# Fitting a helical minibinder to a Bifidobacterium DUF4411 protein

A binder for this site on a Bifidobacterium DUF4411 family protein has to satisfy two kinds of chemistry at once. A loop of leucine, proline and isoleucine offers a greasy surface, while nearby acidic and polar groups need partners if they are to give up their water.

Target sequence: MTQLPLINPTFLIDANCLIEPYNRYYSPQLALSTPFWRHLHDLVNTGQVAIIDKVRDEVYGHNCPEVDTWLDAVNSILVVCEEEDGIIQAYRTVLNQVANPENGYQPTAVREWGDRSIADPWLIATAKFYGANIVTFEQSQAELDRPWKHPKIPTVASQLEISTESLFTFMQDDGGF

Starting binder, 78 residues: SEELARRAQRVVDEFVELYKKFKFSTDPEKRQRLRAISEEAAAVLREALADPGFSEADRRRLMRALMAPLTSLARLDQ

Computed backbone of the complex, before any changes:
Amino acid sequence: MTQLPLINPTFLIDANCLIEPYNRYYSPQLALSTPFWRHLHDLVNTGQVAIIDKVRDEVYGHNCPEVDTWLDAVNSILVVCEEEDGIIQAYRTVLNQVANPENGYQPTAVREWGDRSIADPWLIATAKFYGANIVTFEQSQAELDRPWKHPKIPTVASQLEISTESLFTFMQDDGGF
Amino acid sequence: SEELARRAQRVVDEFVELYKKFKFSTDPEKRQRLRAISEEAAAVLREALADPGFSEADRRRLMRALMAPLTSLARLDQ
Repeated sequence: MTQLPLINPTFLIDANCLIEPYNRYYSPQLALSTPFWRHLHDLVNTGQVAIIDKVRDEVYGHNCPEVDTWLDAVNSILVVCEEEDGIIQAYRTVLNQVANPENGYQPTAVREWGDRSIADPWLIATAKFYGANIVTFEQSQAELDRPWKHPKIPTVASQLEISTESLFTFMQDDGGF
Repeated sequence: SEELARRAQRVVDEFVELYKKFKFSTDPEKRQRLRAISEEAAAVLREALADPGFSEADRRRLMRALMAPLTSLARLDQ
């Protein structure tokens, strides 16, 4: 258990939940988009939503300049996953979850998520460490499709008793938009 | 250092609870209660940041926590 003053986030946010709103719904060129991005900053600045460093890196890789600028403003308060031993231990638990074929995964799943730069397993690990939920656009995989070739956040998170929801559900029900 | 960390955690926990309840309130009494705990949280976190007994990782946790009461105070000043 971390012993210093921590504000435990209740939600973590996936990279696509920053990129898709920019590209499709809340373009900076639309005057209506400003309340969305300003409120999301408030949630991050007050510790209600956390953004992990691996998600930041993924967002930067998409070359969305206005989102990059928005993200720069909270860069000093990101969760740096590898600075937290509890997150590292949870990360190993996540990888073990997808490495075990009894859990429904083909060997490609752990090969895909075993790259330390891939944000998804770190996001689940961080949620496990804080007891937080995950905001993502990914959808759960159907049981009929087992064994699954690709791991998906909602499927793996559910197996680890971590809740996920879409950005739209988060905005409607939990984010105070 | 250890005593300071415990005090800071207690104050920050109360801040978080009151922030969630009162952040949108227009009631002057609730706003003043939120301001008071926000100022106390910021003060204790600044005190902890000045303590050389904390590691670099601890200082990042403290800085992350400090942003919350500062954001609350800025919001109340609007």

All structures and binding changes here come from a computer model's assessment of each variant's interface, not from measurement. Each step makes one or two substitutions in the parent sequence, the best design up to that point. The binder's first helix and long third helix supply most of the starting contacts.

## Step 1: V12N and F24H

Binder Val12, in helix 1, packs against target Ile7, while the binder's loop residue Phe24 grazes target His39 and Gly176. The pair is predicted to be very harmful, and the model cannot place the variant reliably. A polar amide probably suits isoleucine poorly, although either substitution could be responsible.

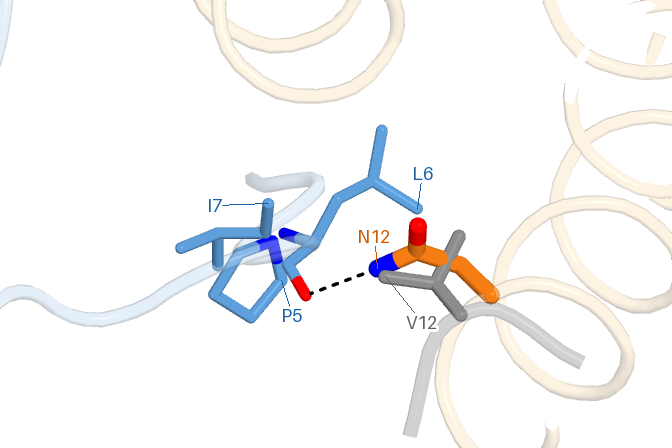
V12N near target Pro5, Leu6 and Ile7, with the old side chain in gray, the new one in orange and the target's residues in blue. Throughout, dashed lines are the polar contacts of just the one model drawn; the discussion ignores those that don't recur across predictions.

## Step 2: A68V

Binder Ala68, in helix 3, rests on target Thr46 and forms a backbone-to-backbone hydrogen bond with target Asn45. The variant ranks far worse. Valine reaches target Ile7 and keeps Thr46, but that hydrogen bond disappears, as does the one from binder Gln9 to the backbone of target Leu6. Neighboring packing also shifts, suggesting that the branched side chain wedges the chains apart.

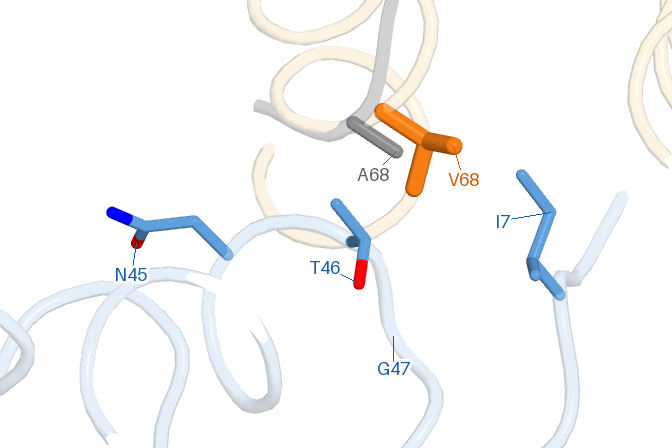
A68V with target Ile7, Asn45, Thr46 and Gly47.

## Step 3: A65Y

Binder Ala65, in helix 3, only brushes target Pro5 and Ile7. With tyrosine, the modelled interaction gets much weaker and no dependable complex emerges. Light contact need not mean spare room, and the ring is probably too large.

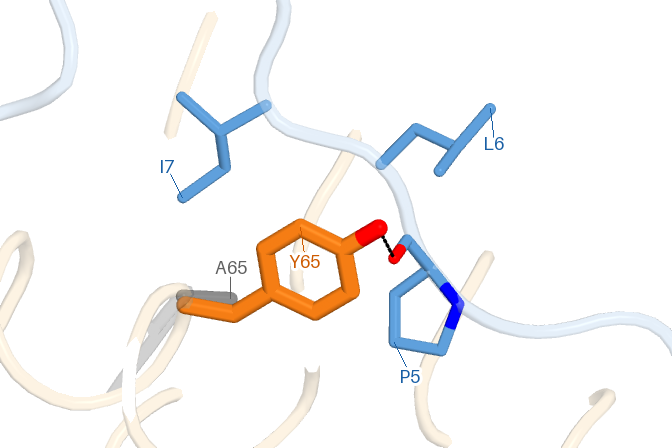
A65Y beside target Pro5, Leu6 and Ile7.

## Step 4: L62Y and R64V

In binder helix 3, Leu62 packs against target Pro5, and Arg64 lies along target Ile77 while hydrogen bonding to the backbone of target Leu78. The variant ranks far worse, with its position on the target uncertain. Valine cannot make arginine's hydrogen bond and tyrosine may crowd the loop, but their effects cannot be separated.

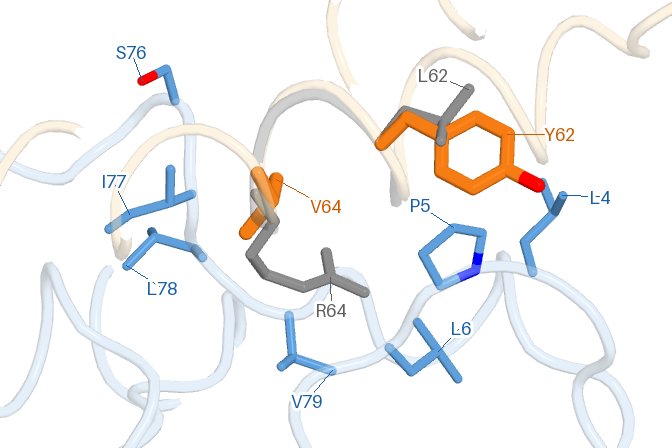
R64V and L62Y laid onto the earlier design's pose, near target Leu4 to Leu6 and Ser76 to Val79.

## Step 5: Y19F and L45F

Binder Tyr19, in helix 1, hydrogen bonds to target Asp42 and leans on target Thr46. Binder Leu45, in helix 2, touches target Pro5. These substitutions are predicted to be very harmful, leaving no trustworthy docking. The cause could be the missing hydroxyl at 19, the added bulk at 45, or both.

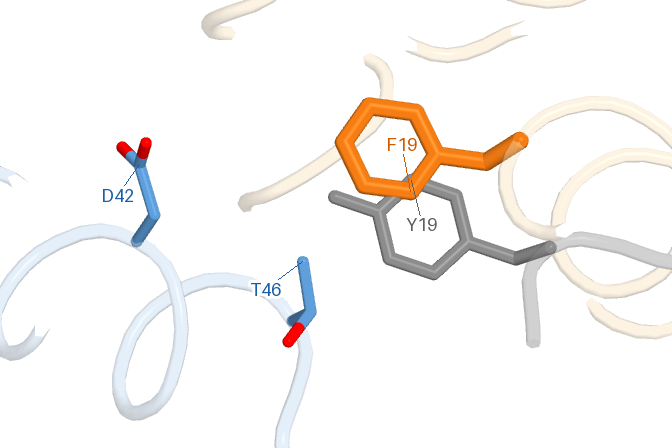
Y19F next to target Asp42 and Thr46.

## Step 6: A8L and D77R

Binder Ala8, in helix 1, sits against target Pro5, whereas binder Asp77, at the end of helix 3, has no lasting partner on the target. The modelled interaction becomes far weaker, and the binder finds no clear placement. Leucine may overfill the space beside the proline, though the charge reversal could also matter.

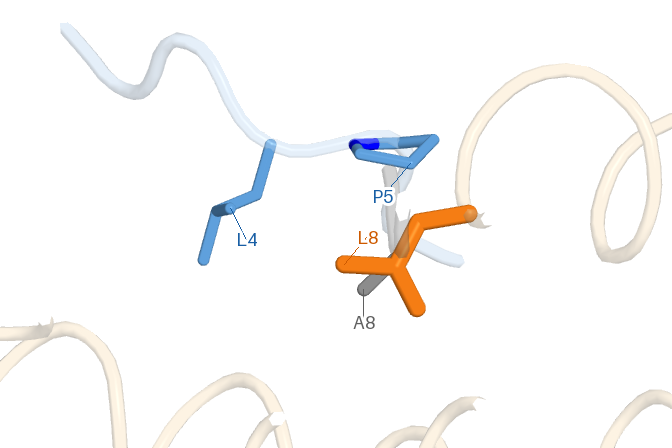
A8L near target Leu4 and Pro5.

## Step 7: T71A

Binder Thr71, in helix 3, packs against target Asn45 and Thr46. Alanine ranks worse, though the loss is smaller than in the preceding steps. It only skims those same residues, so threonine's extra volume probably provides useful packing against the target helix.

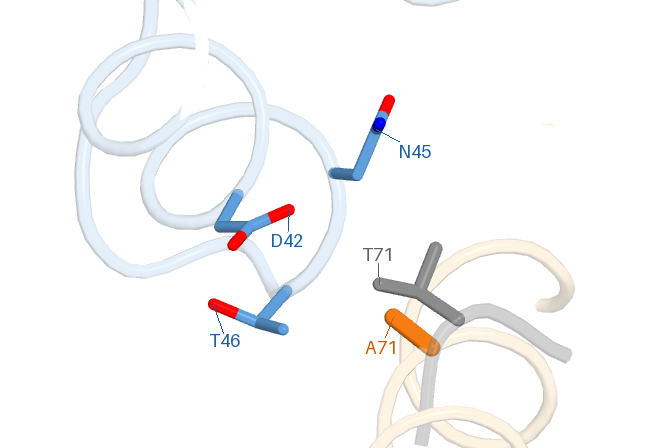
T71A with target Asp42, Asn45 and Thr46.

## Step 8: L45H and F54Y

Binder Leu45 touches target Pro5, and binder Phe54, in the loop before helix 3, covers target Leu4. The variant ranks far worse, and the model settles on no convincing arrangement. Both substitutions bring polar atoms to nonpolar contacts, where shedding water may cost more than it returns.

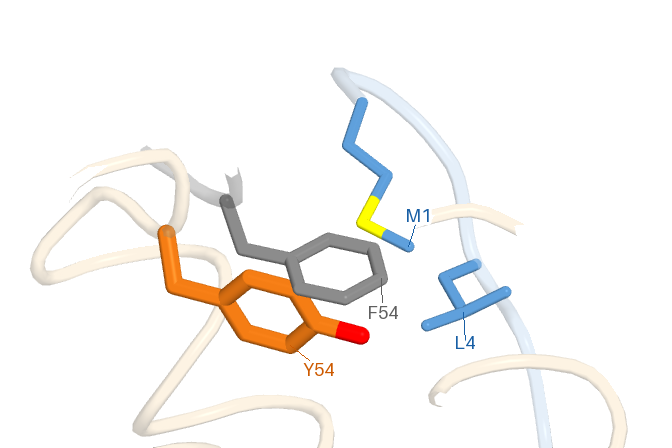
F54Y beside target Met1 and Leu4.

## Step 9: F54M and R61S

Binder Phe54 packs on target Leu4, while Arg61, in binder helix 3, lies against target Leu6 and forms a salt bridge with target Glu84. The pair is predicted to be harmful. Methionine holds no steady target contact, and serine loses the salt bridge and scarcely reaches Leu6. Binder Ala57 also replaces Arg60 in packing on target Glu83. Lost packing and lost charge pairing may both contribute.

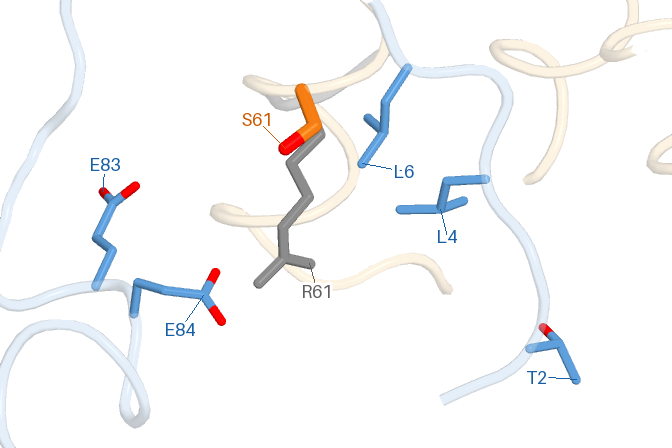
R61S with target Thr2, Leu4, Leu6, Glu83 and Glu84.

## Step 10: V16E and A65N

Binder Val16, in helix 1, packs against target Ile7, which binder Ala65 also grazes. The modelled interaction gets much weaker, and the complex is poorly defined. A carboxylate and an amide are both unlikely partners for this greasy loop, and either might explain the loss.

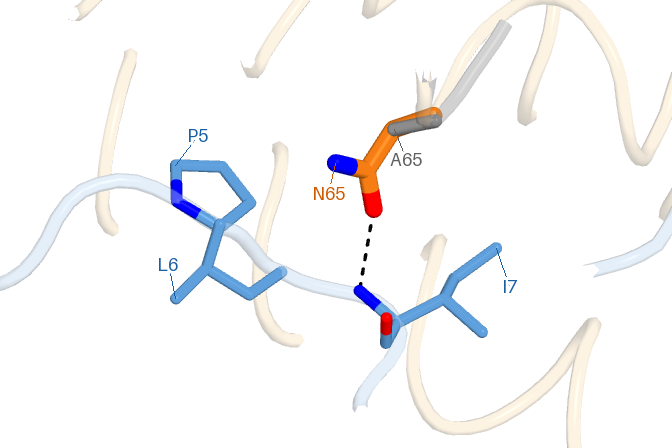
A65N near target Pro5, Leu6 and Ile7.

## Step 11: R60G and R61Q

Binder Arg60, in helix 3, packs against target Glu83 and forms a salt bridge with it. Its neighbor Arg61 pairs with target Glu84 and touches target Leu6. Replacing both ranks far worse and yields no reliable binding geometry. The acidic patch probably misses these positive charges, and glycine may also loosen the helix.

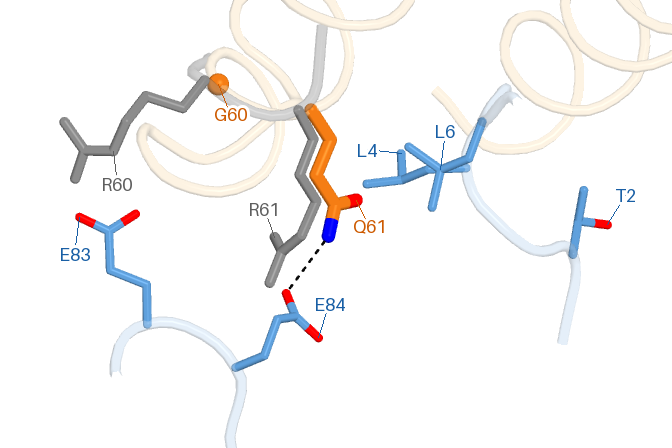
R61Q and R60G with target Leu4, Leu6, Glu83 and Glu84.

## Step 12: K23G and L62M

The binder's loop residue Lys23 makes glancing contact with target Leu43, and binder Leu62 packs on target Pro5. This pair is predicted to be helpful and becomes the parent sequence.

Gly23 has no steady target contact, while Met62 packs against target Leu4 and Leu6. Binder Ala5, Gln9 and Phe24 gain packing on target Leu4, Leu6 and His39, respectively, while binder Ala8 leaves Pro5 and Arg61 leaves Leu6. Flexible methionine may let the target loop settle differently, and glycine may help reposition Phe24, but neither is tested alone.

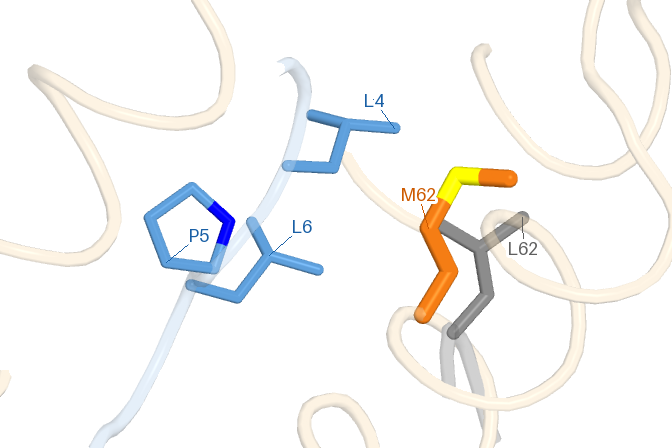
L62M with target Leu4, Pro5 and Leu6.

## Step 13: A65Y and M67R

In the new parent sequence, binder Ala65 packs against target Leu6 and Ile7, and Met67, also in helix 3, lies on target Asn45 and Ile77. The variant ranks far worse and cannot be docked with confidence. Since A65Y alone was very harmful in step 3, crowding by tyrosine could account for this, leaving arginine's effect unresolved.

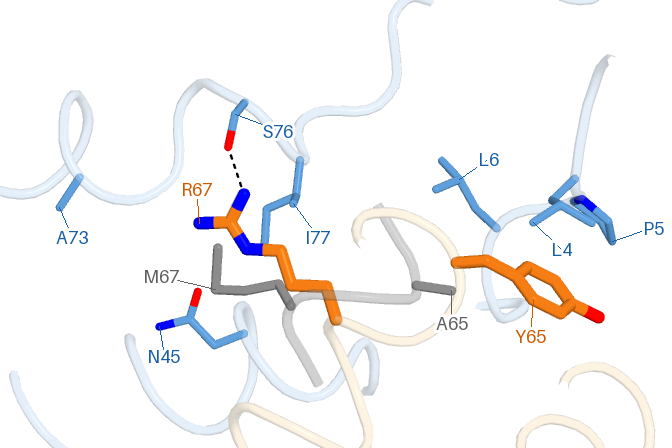
M67R and A65Y near target Leu4 to Leu6, Asn45, Ala73, Ser76 and Ile77.

## Step 14: F54E and M67G

Binder Phe54 covers target Leu4, and binder Met67 spans target Asn45 and Ile77. The substitutions are predicted to be very harmful, with no credible placement. Glutamate puts charge beside a leucine and glycine removes a side chain altogether, so two separate patches probably lose their packing.

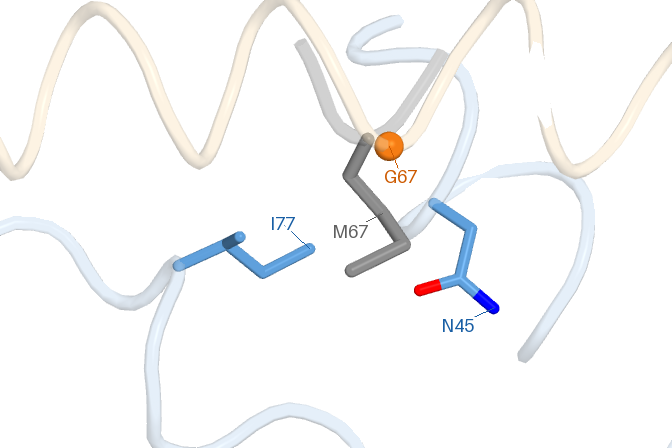
M67G beside target Asn45 and Ile77.

## Step 15: F24H and T71S

Binder Phe24 now packs against target His39, and binder Thr71 against target Asn45 and Thr46. The modelled interaction gets far weaker, and the binder's position becomes uncertain. Serine lacks threonine's methyl group, echoing the trimming in step 7. F24H also featured in the loss at step 1, but is never isolated.

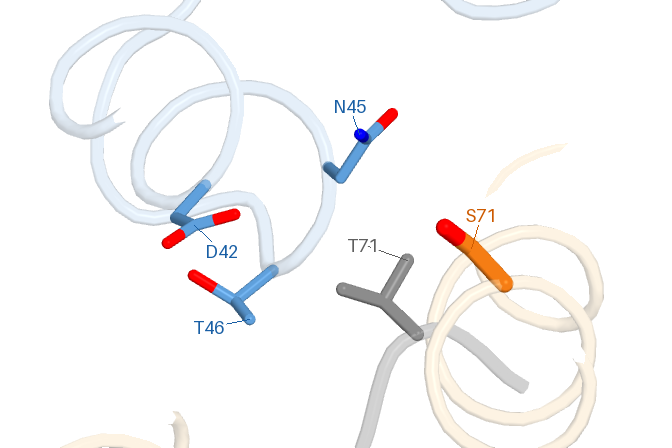
T71S with target Asp42, Asn45 and Thr46.

## Step 16: V16M and E47K

Binder Val16 touches target Ile7, while Glu47, in binder helix 2, has no persistent target contact. The variant ranks better and is carried forward as the parent sequence.

Met16 keeps the Ile7 contact, Lys47 still finds no steady partner, and binder Arg60 gains a hydrogen bond to the backbone of target Glu83. These contacts do not clearly explain the gain. Methionine may fit more comfortably, or the added positive charge may suit an acidic target.

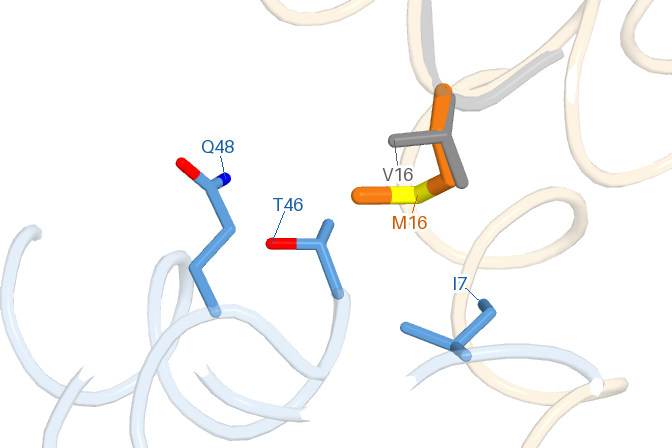
V16M near target Ile7, Thr46 and Gln48.

## Step 17: F24R and R75A

Binder Phe24 rests on target His39 and Asp42, and Arg75, late in binder helix 3, forms a salt bridge with that aspartate. The pair is predicted to be very harmful.

Arg24 hydrogen bonds to the backbone of target Gly176 instead, and Ala75 holds no steady contact. Binder Tyr19 also loses its hydrogen bond to Asp42, Gln9 its packing on target Pro5, and Arg60 its bond to the target Glu83 backbone. Stripping Asp42 of its partners plausibly outweighs the new bond.

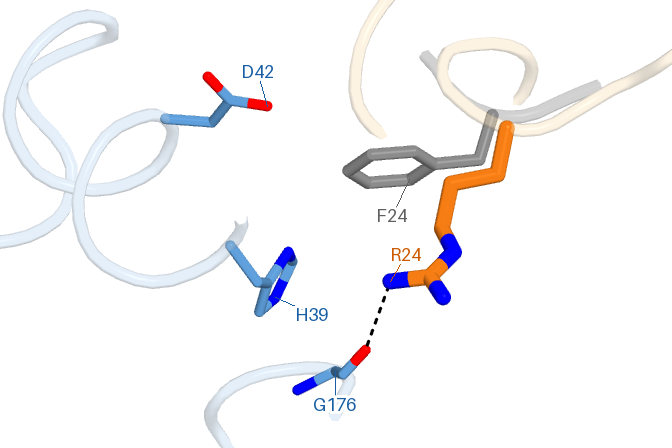
F24R with target His39, Asp42 and Gly176.

## Step 18: M67R

Binder Met67 packs against target Asn45 and Ile77. With arginine, the modelled interaction gets stronger, and the variant becomes the parent sequence.

Arg67 keeps that packing and adds hydrogen bonds to target Asn45, Ser76 and the backbone of Ala73. Its long stem apparently does methionine's job while its tip satisfies nearby polar groups. This points to A65Y as the problem in step 13.

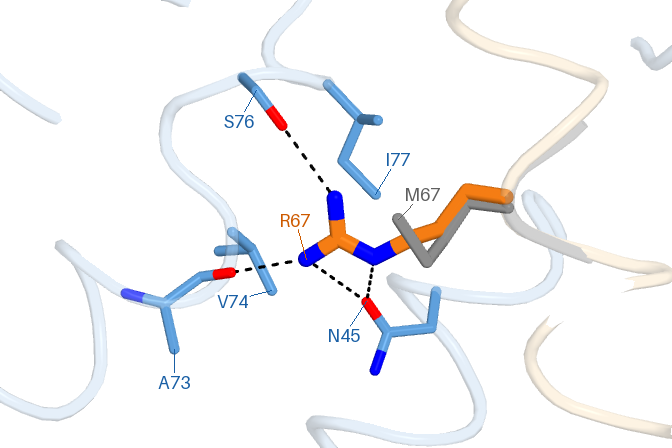
M67R among target Asn45, Ala73, Val74, Ser76 and Ile77.

## The resulting design

The best design carries V16M, K23G, E47K, L62M and M67R. It ranks far better than the starting binder, and its predicted interface is confident.

Final sequence: SEELARRAQRVVDEFMELYKKFGFSTDPEKRQRLRAISEEAAAVLRKALADPGFSEADRRRMMRALRAPLTSLARLDQ

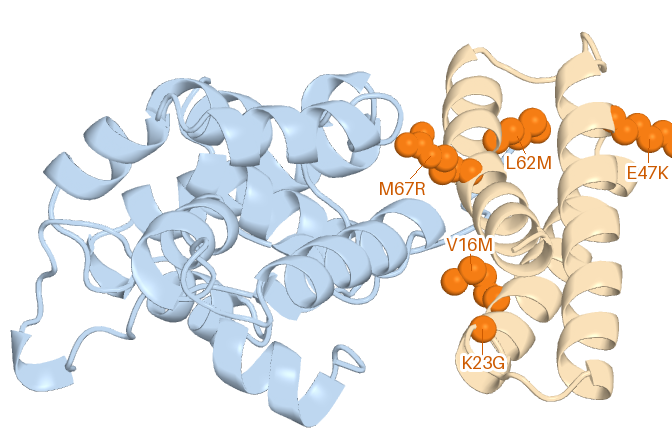
The whole final complex, with the target in pale blue, the binder in pale orange and side chains that differ from the start as orange spheres.

## What this target wants from a binder

The predictions favor a nonpolar cradle for the target loop from Leu4 to Ile7, built from binder Val12, Met16, Leu45, Phe54 and Met62, with Gln9 hydrogen bonding to the loop's backbone. Variants bringing polar or charged groups to these nonpolar positions rank worse, though always with a second substitution present.

Where helix 3 approaches the target closely, the predictions favor alanine at binder positions 65 and 68, and threonine's modest bulk at 71. Tyrosine at 65, valine at 68 and alanine at 71 are each predicted to be harmful alone.

Around the polar rim, the favored design keeps binder Tyr19, Phe24 and Arg75 against target Asp42, and Arg60, Arg61 and Arg64 facing target Glu83 and Glu84. Stripping these partners looks best avoided, although that evidence comes from paired substitutions. The clearest single preference for a new residue is arginine at binder position 67, which preserves packing on target Ile77 while adding hydrogen bonds around it.